# Editing a minibinder against ribosome-binding factor A

The target is ribosome-binding factor A from *Gloeobacter violaceus*.

Target sequence: MKTHRPARVGELIKREVSDMLLRGQIKDPRVGAGLVSVTDVEVTGDLRQAKIFVSIFGTPEAQKLTMMALAEVTGFVRQEIGHRIRLRYTPEIAFVQDRSLERGARITRLIDEIRAEEEARAAHKEEGN

Starting binder: SKKEEEEFKEDINFLKRIAKNVKDDREILKERGSEEDVKKYEEKFKKHFGISIDEFLELVKKQ

Modelled complex:
């Protein structure tokens, strides 16, 4: 029988948990307080444990509420993983907050800077005509 | 300066990581969800970032 490697299991879990979160299959309003994204899944070599990294775009309060809700639903999420992915053993799961992508002000600044550069190039091109 | 150039490259790589995640998430919704699910996700993104997903992906792609 072909066995899954930790990296492949991580990819499968990421896809299924992303689906659960994006389609509102976790029935807790705190999960929808911000924009939630699964950024990575790390699976141990024995395939018994998985860390599910999530980014939450929103206020610090929305982030706190979402992480509290996710901690409370690990059993449900693990059960769904076991239903959706053919595994010899469904890993124990834990949600870990990935703060590297949650700096909304930095994202907005970078978008504004890129837009400003594009507007400057377009204005220069028109003047050159 | 050299330091400013490195910080800009890191900022662009940061945006590329976000773009990849957003693209992947929207693709999951397109495959498994409804058109309404996709529209709701796109509206939520625009509410939080002030720019549409398509505009964001194009801006990042040009970098």
């Amino acid at each position: 029988m072909k066995t899954h490697r930790p990296a492949r299991v991580g990819e499968l879990i990421k896809r299924e948990v992303s689906d659960m979160l994006l389609r509102g299959q976790i029935k807790d309003p705190r999960v929808g307080a911000g924009l939630v994204s699964v950024t990575d899944v790390e699976v141990t070599g024995d395939l018994r444990q998985a860390k599910i990294f999530v980014s939450i775009f929103g206020t610090p309060e929305a982030q706190k509420l979402t992480m509290m809700a996710l901690a409370e639903v690990t059993g449900f999420v693990r059960q769904e993983i076991g239903h959706r992915i053919r595994l010899r053993y469904t890993p124990e799961i834990a949600f870990v907050q990935d703060r590297s992508l949650e700096r909304g002000a930095r994202i907005t600044r970078l978008i504004d800077e890129i837009r400003a550069e594009e507007e400057a190039r377009a204005a220069h091109k028109e003047e050159g005509n | 300066s050299k330091k400013e150039e490195e910080e800009f490259k890191e900022d662009i790589n940061f945006l590329k990581r976000i773009a990849k995640n957003v693209k992947d998430d929207r693709e999951i919704l397109k495959e498994r969800g409804s058109e309404e699910d996709v529209k709701k996700y796109e509206e939520k993104f625009k509410k939080h970032f002030g720019i549409s997903i398509d505009e964001f992906l194009e801006l990042v792609k040009k970098q």

All structures and binding effects described here are computed predictions, and none has been measured.

## Step 1: D25K+L59I

On the binder's first helix, D25 touches target L22 and hydrogen-bonds to target S37. On its third, L59 rests against target I114 and R115.

The variant ranks far lower than the start, which remains the working design. No reliable bound arrangement emerges, so there are no new contacts to inspect. Reversing a charge is the more drastic change, but either edit could be responsible.

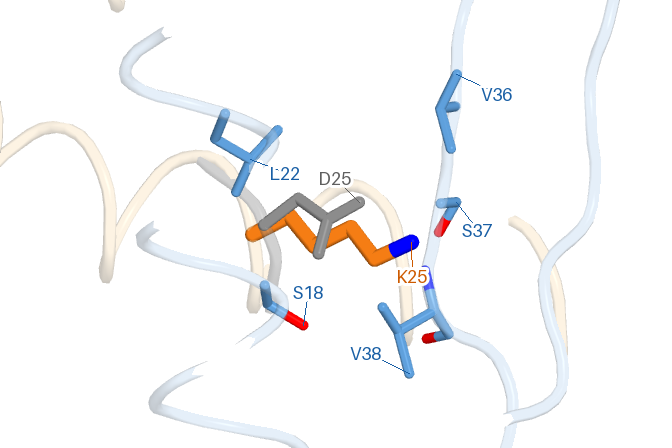
D25K, overlaid on the earlier design's pose near target L22 and S37, with the old side chain gray, the new one orange and target residues blue. In every panel, a dashed line is a polar contact in that particular model; the discussion ignores those that don't recur across predictions.

## Step 2: D37E+F49L

Both edits lie on the second helix, where D37 only grazes target R23 and F49 sits against target F57 and I107.

This pair scores above the start and becomes the working design. E37, one carbon longer, forms a salt bridge with target R23. L49 keeps target F57 but loses I107, while binder I18 and F45 gain contact with target F57 and L35, respectively. Better charge pairing, rearranged packing or both may explain the gain.

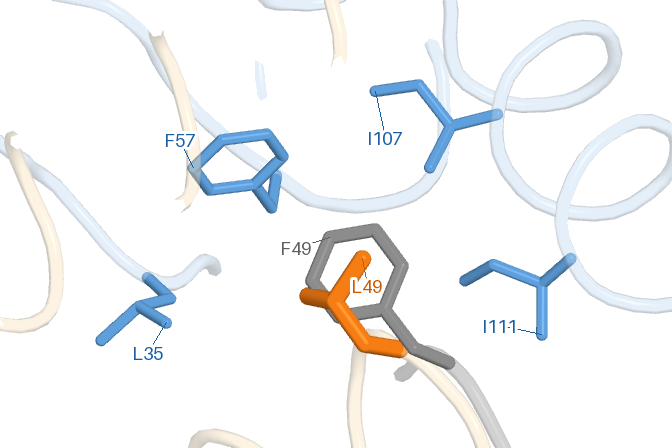
F49L among target L35, F57, I107 and I111.

## Step 3: F8R

Binder F8, early in the first helix, has no consistent partner on the target.

With arginine there, the ranking is essentially unchanged, and the edit is set aside. R8 makes salt bridges with target E113 and E117. Such surface pairs may add little because water already solvates the separate charges well.

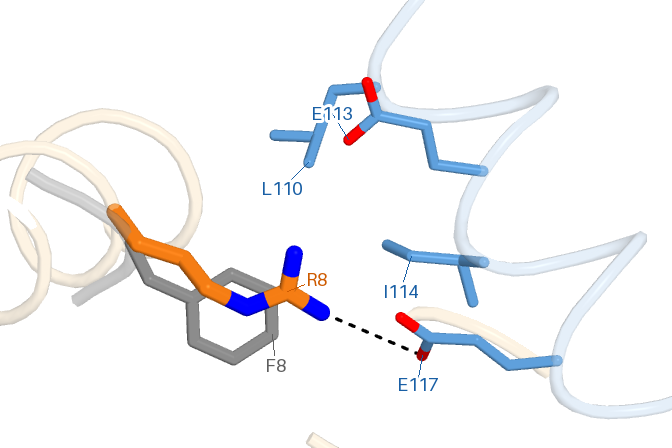
F8R near target L110, E113, I114 and E117.

## Step 4: K44E

From the second helix, K44 hydrogen-bonds to the backbone of target G32 and G34 and leans on target L35.

The variant scores level with the working design, so K44 stays. Glutamate loses both hydrogen bonds and only brushes target L35, suggesting that the lysine's contacts bring little net benefit.

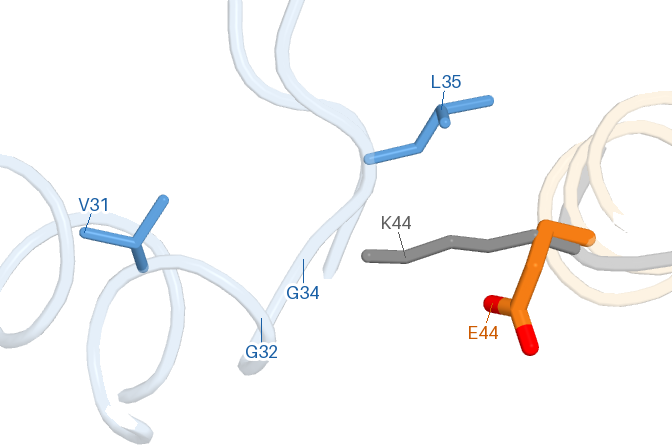
K44E beside target G32, G34 and L35.

## Step 5: D11L+H48Y

First-helix D11 forms a salt bridge with target R106 and touches L110. Second-helix H48 lies against target G34, L35 and F57, hydrogen-bonding to the F57 backbone.

The result is roughly a tie, and neither edit is kept. L11 makes only glancing contact. Y48 retains the histidine's neighbours, adds target G58 and moves its hydrogen bond to the backbone of target A33. Both edits may be tolerated, or their effects may cancel.

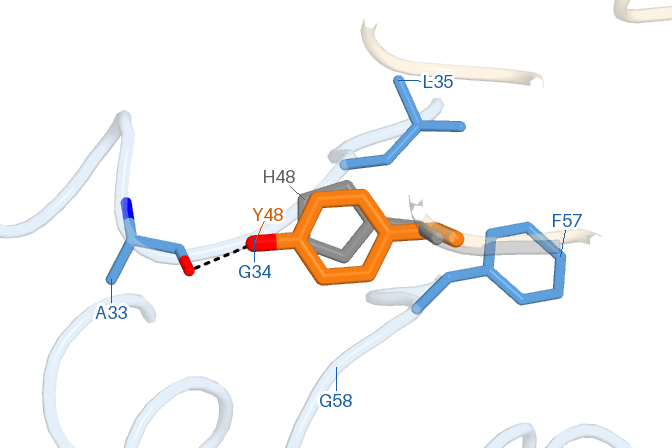
H48Y with target A33, G34, L35, F57 and G58.

## Step 6: I51M

In the loop before the binder's third helix, I51 contacts target I111 and R115.

Methionine ranks about the same and is not adopted. It keeps target R115 but loses I111, which binder L15 now reaches, perhaps compensating.

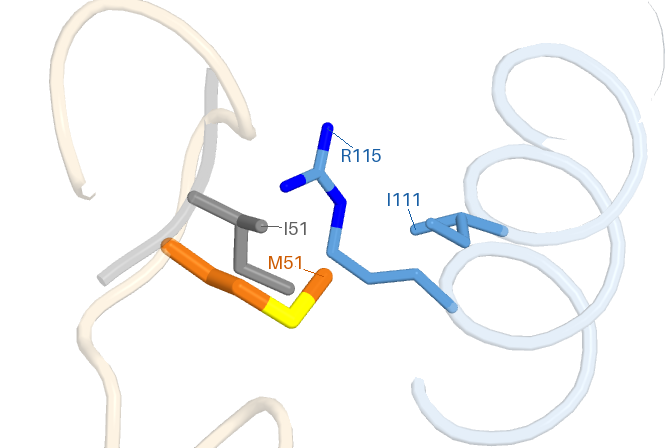
I51M next to target I111 and R115.

## Step 7: D11Y+L59N

Binder D11 pairs with target R106 and touches L110, while binder L59 lies along target I114, R115 and E118.

The ranking hardly moves, and the working design stands. Y11 lies against target R103 and R106 and hydrogen-bonds to the R106 backbone. N59 keeps only target I114. Two variants have now lost the D11 salt bridge without a clear penalty, so it looks dispensable.

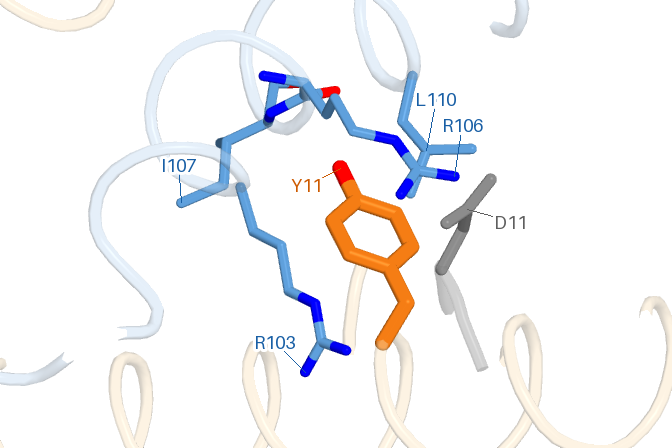
D11Y near target R103, R106 and L110.

## Step 8: L29R+L49E

Two binder leucines become charged: first-helix L29, which touches target L22 and R23, and L49, which touches target F57.

In silico, the pair underperforms by a wide margin and is dropped. The binder cannot be placed on the target with confidence. Plausibly, glutamate is costly to bury near target F57, or target R23 repels the new arginine.

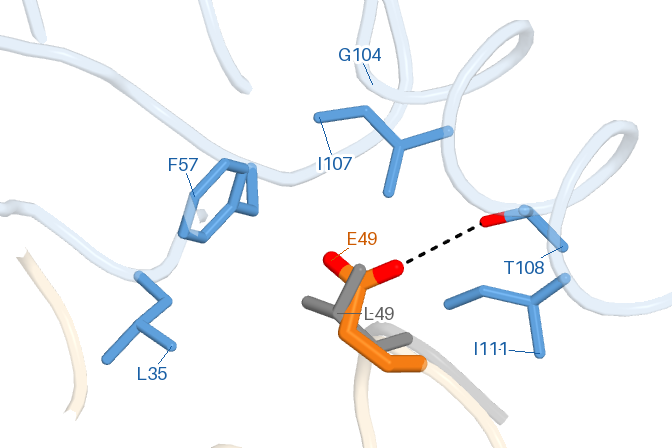
L49E with target L35, F57, I107 and I111.

## Step 9: F8R+D25N

Binder F8 lacks a steady contact, and binder D25 touches target L22 while hydrogen-bonding to S37.

Together the edits rank higher, and both enter the working design. R8 bridges to target E113 and E117 and touches L110. N25 keeps target L22 but loses the hydrogen bond. Because F8R alone was neutral on this same background, D25N appears to make the difference, by itself or with R8. A neutral amide may be easier than a carboxylate to shield from water beside a leucine.

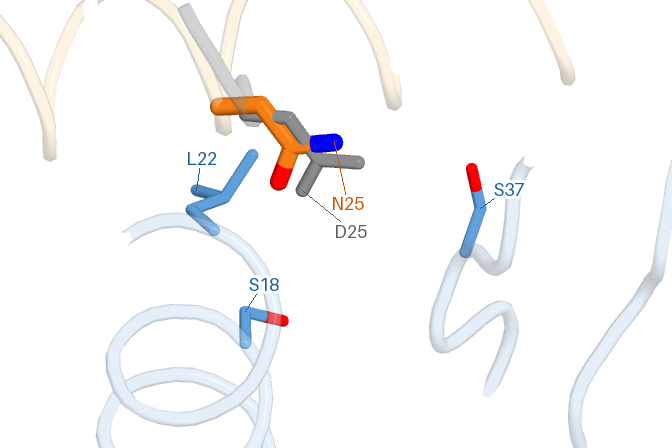
D25N beside target S18, L22 and S37.

## Step 10: F45Y

This edit adds a hydroxyl to F45, a second-helix ring that meets target L35.

The variant scores below the working design and is discarded. Y45 still meets target L35. Elsewhere, binder N21 gains a hydrogen bond to the backbone of target V38, and binder L15 loses target I111. These contacts offer no clear explanation, though the hydroxyl may fit poorly in nonpolar surroundings.

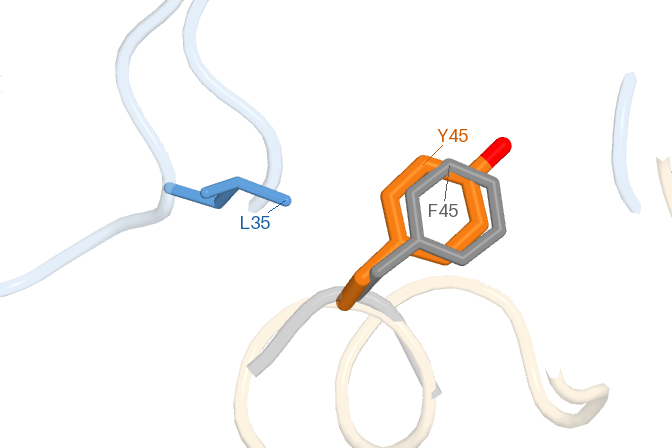
F45Y next to target L35.

## Step 11: L15T+N25Y

Along the first helix, L15 covers target I107, L110 and I111, and N25 touches target L22.

The pair ranks much lower, so neither edit carries forward. T15 only skims target I107 and L110. Y25 spreads over target S18, L22 and S37 and hydrogen-bonds to the V38 backbone, while salt bridges to target K14, D98 and R103 disappear. Lost hydrophobic contact at position 15 is a likely cost, but the bulky tyrosine could also displace the helix.

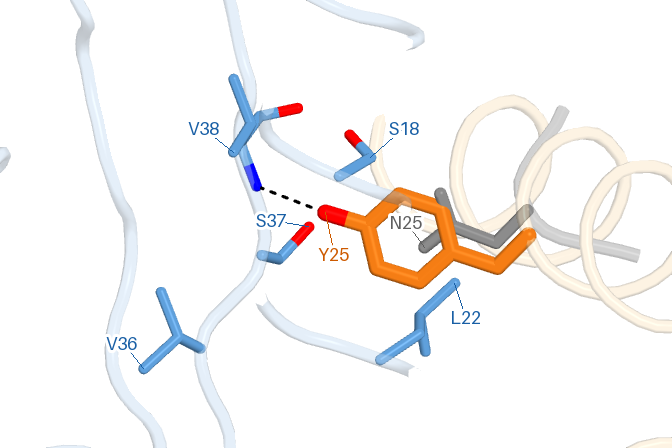
N25Y among target S18, L22, S37 and V38.

## Step 12: S34T

Binder S34 sits in the loop after the first helix, with no lasting target contact.

Threonine scores on a par with serine, which is retained. It finds no partner either, probably explaining why so little changes.

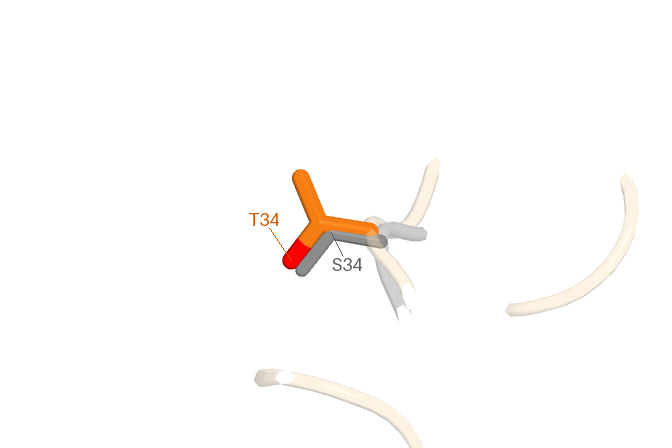
S34T, with no target residue close enough to draw.

## Step 13: F14A

In the working design, the first-helix ring of F14 lies against target S100 and I107. Alanine cuts it back to a methyl group.

This variant outperforms the working design in silico and replaces it. A14 has only faint contacts, but binder R17 now hydrogen-bonds to target S100 and rests on L101. The ring may have been keeping that arginine from settling against the target's loop.

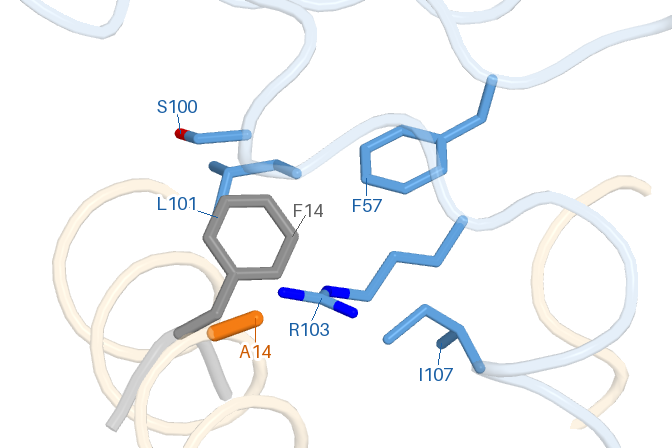
F14A near target S100, L101, R103 and I107.

## Step 14: R32D+H48S

First-helix R32 forms salt bridges with target E16 and D19 and contacts target R23, partly through a backbone hydrogen bond. It also sits near the like charges of target R15 and R84. Binder H48 meets target G34, L35 and F57.

The variant scores far below the working design and is rejected. D32 pairs only with target R23, and S48 retains only target L35, losing the hydrogen bond to F57. Both shorter side chains give up contacts, so either could account for the drop.

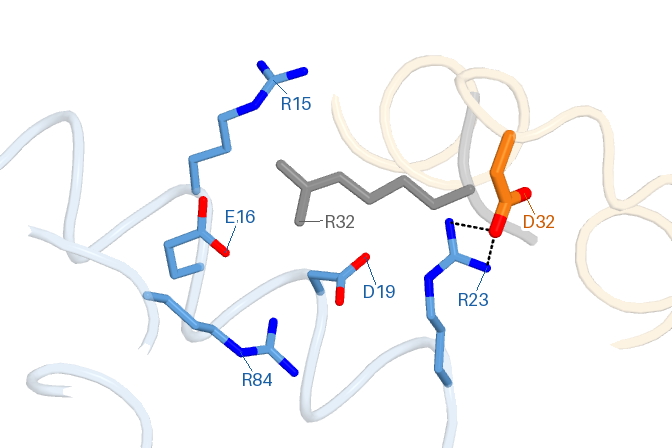
R32D with target R15, E16, D19, R23 and R84.

## Step 15: R17L+L49K

Binder R17 has a salt bridge to target D98, a hydrogen bond to S100 and contact with L101. Binder L49 adjoins target F57.

Ranking far lower, this pair is also left behind. L17 keeps only target L101. K49 still reaches target F57, but binder I18 loses that ring and binder Y41 loses target L35. The missing polar bonds and a charge in a hydrophobic patch are both plausible causes.

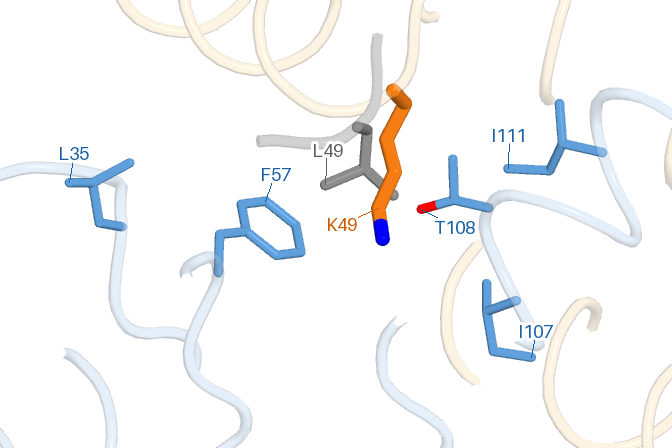
L49K among target L35, F57, I107 and I111.

## Step 16: I12L+L49V

Both swaps are between aliphatic residues. First-helix I12 just brushes target L110, and L49 contacts target F57.

The variant underperforms heavily in silico and is not kept. L12 remains peripheral and V49 still touches target F57, although binder R17 loses target L101 and binder H48 loses target G34. The contacts hardly explain so large a fall. Valine's shorter reach and weaker preference for helices may contribute, but I12L cannot be excluded.

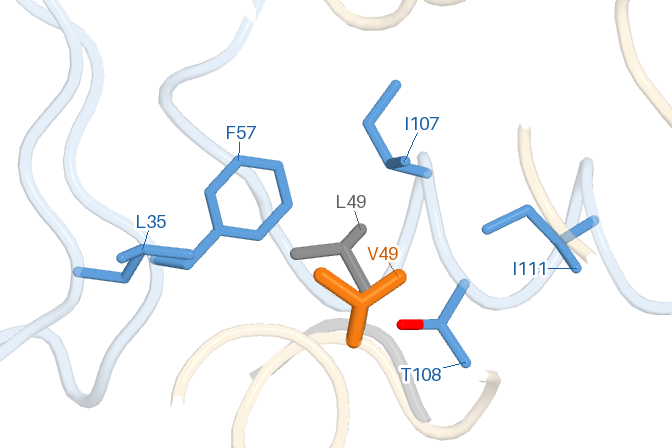
L49V near target L35, F57, I107 and I111.

## Step 17: I28L+V38I

First-helix I28 nestles against target R15, D19 and L22. The binder's V38, on the second helix, makes no stable target contact.

The two designs rank about equally, so the working design is unchanged. L28 keeps the same partners and adds target S18, while I38 stays uninvolved. Either aliphatic shape seems to suit position 28.

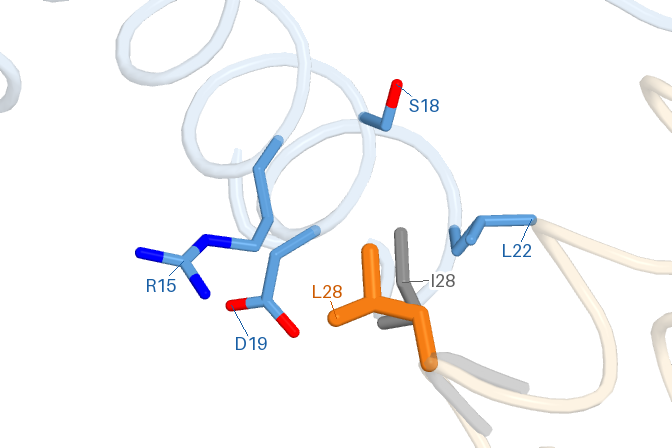
I28L beside target R15, S18, D19 and L22.

## Step 18: L29Y+I51E

Binder L29 touches target L22, and binder I51 touches target I111 and R115.

These edits score far below the working design and are dropped. Y29 preserves contact with target L22. E51 loses target I111 and forms a salt bridge with R115, which stops pairing with binder E55. Methionine also lost I111 without a penalty, so the new charge or the bulk of Y29 is a likelier cause.

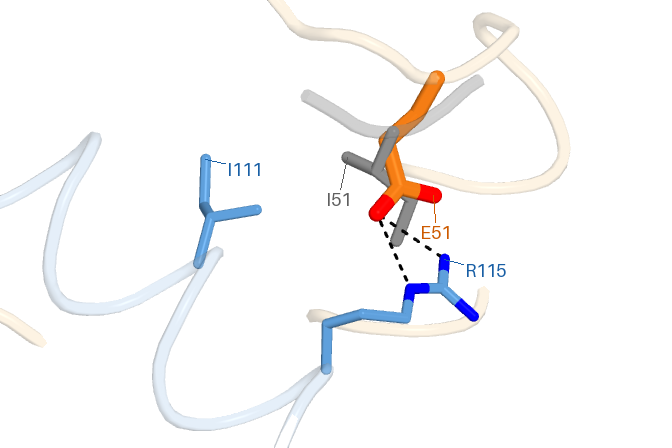
I51E with target I111 and R115.

## The final design: F8R+F14A+D25N+D37E+F49L

The best design overall is the one from step 13. It ranks far higher than the start, and its interface is predicted with confidence.

Final binder: SKKEEEERKEDINALKRIAKNVKDNREILKERGSEEEVKKYEEKFKKHLGISIDEFLELVKKQ

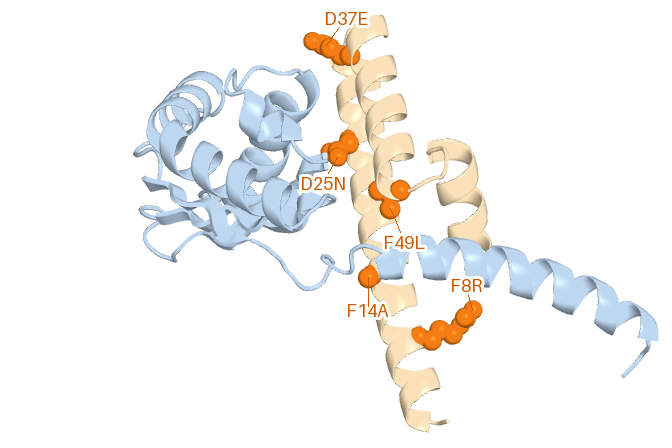
The final complex, with the target pale blue, the binder pale orange and side chains that differ from the start as orange spheres.

## What this target wants from a binder

The predictions favor a nonpolar centre. Binder L15, I18, I51 and F56 together cover target L101, I107, L110 and I111. Binder Y41, F45, H48 and L49 surround target L35 and F57, and binder I28 and L29 meet target L22. Leucine is the best-supported choice at position 49, although that position never changed alone.

Around this centre, they favor long charged side chains: R17 for target D98 and S100, R32 for target E16 and D19, and E37 for target R23. They also favor a small residue at binder position 14 and a compact, neutral one at 25. Polar contacts from binder positions 8, 11 and 44 appear to matter less on their own.

For predicted binding, avoid tyrosine at binder position 45. Paired edits warn, less specifically, against a charge or valine at 49, glutamate at 51, lysine or tyrosine at 25, arginine or tyrosine at 29, and shorter side chains at 15, 17, 32 and 48.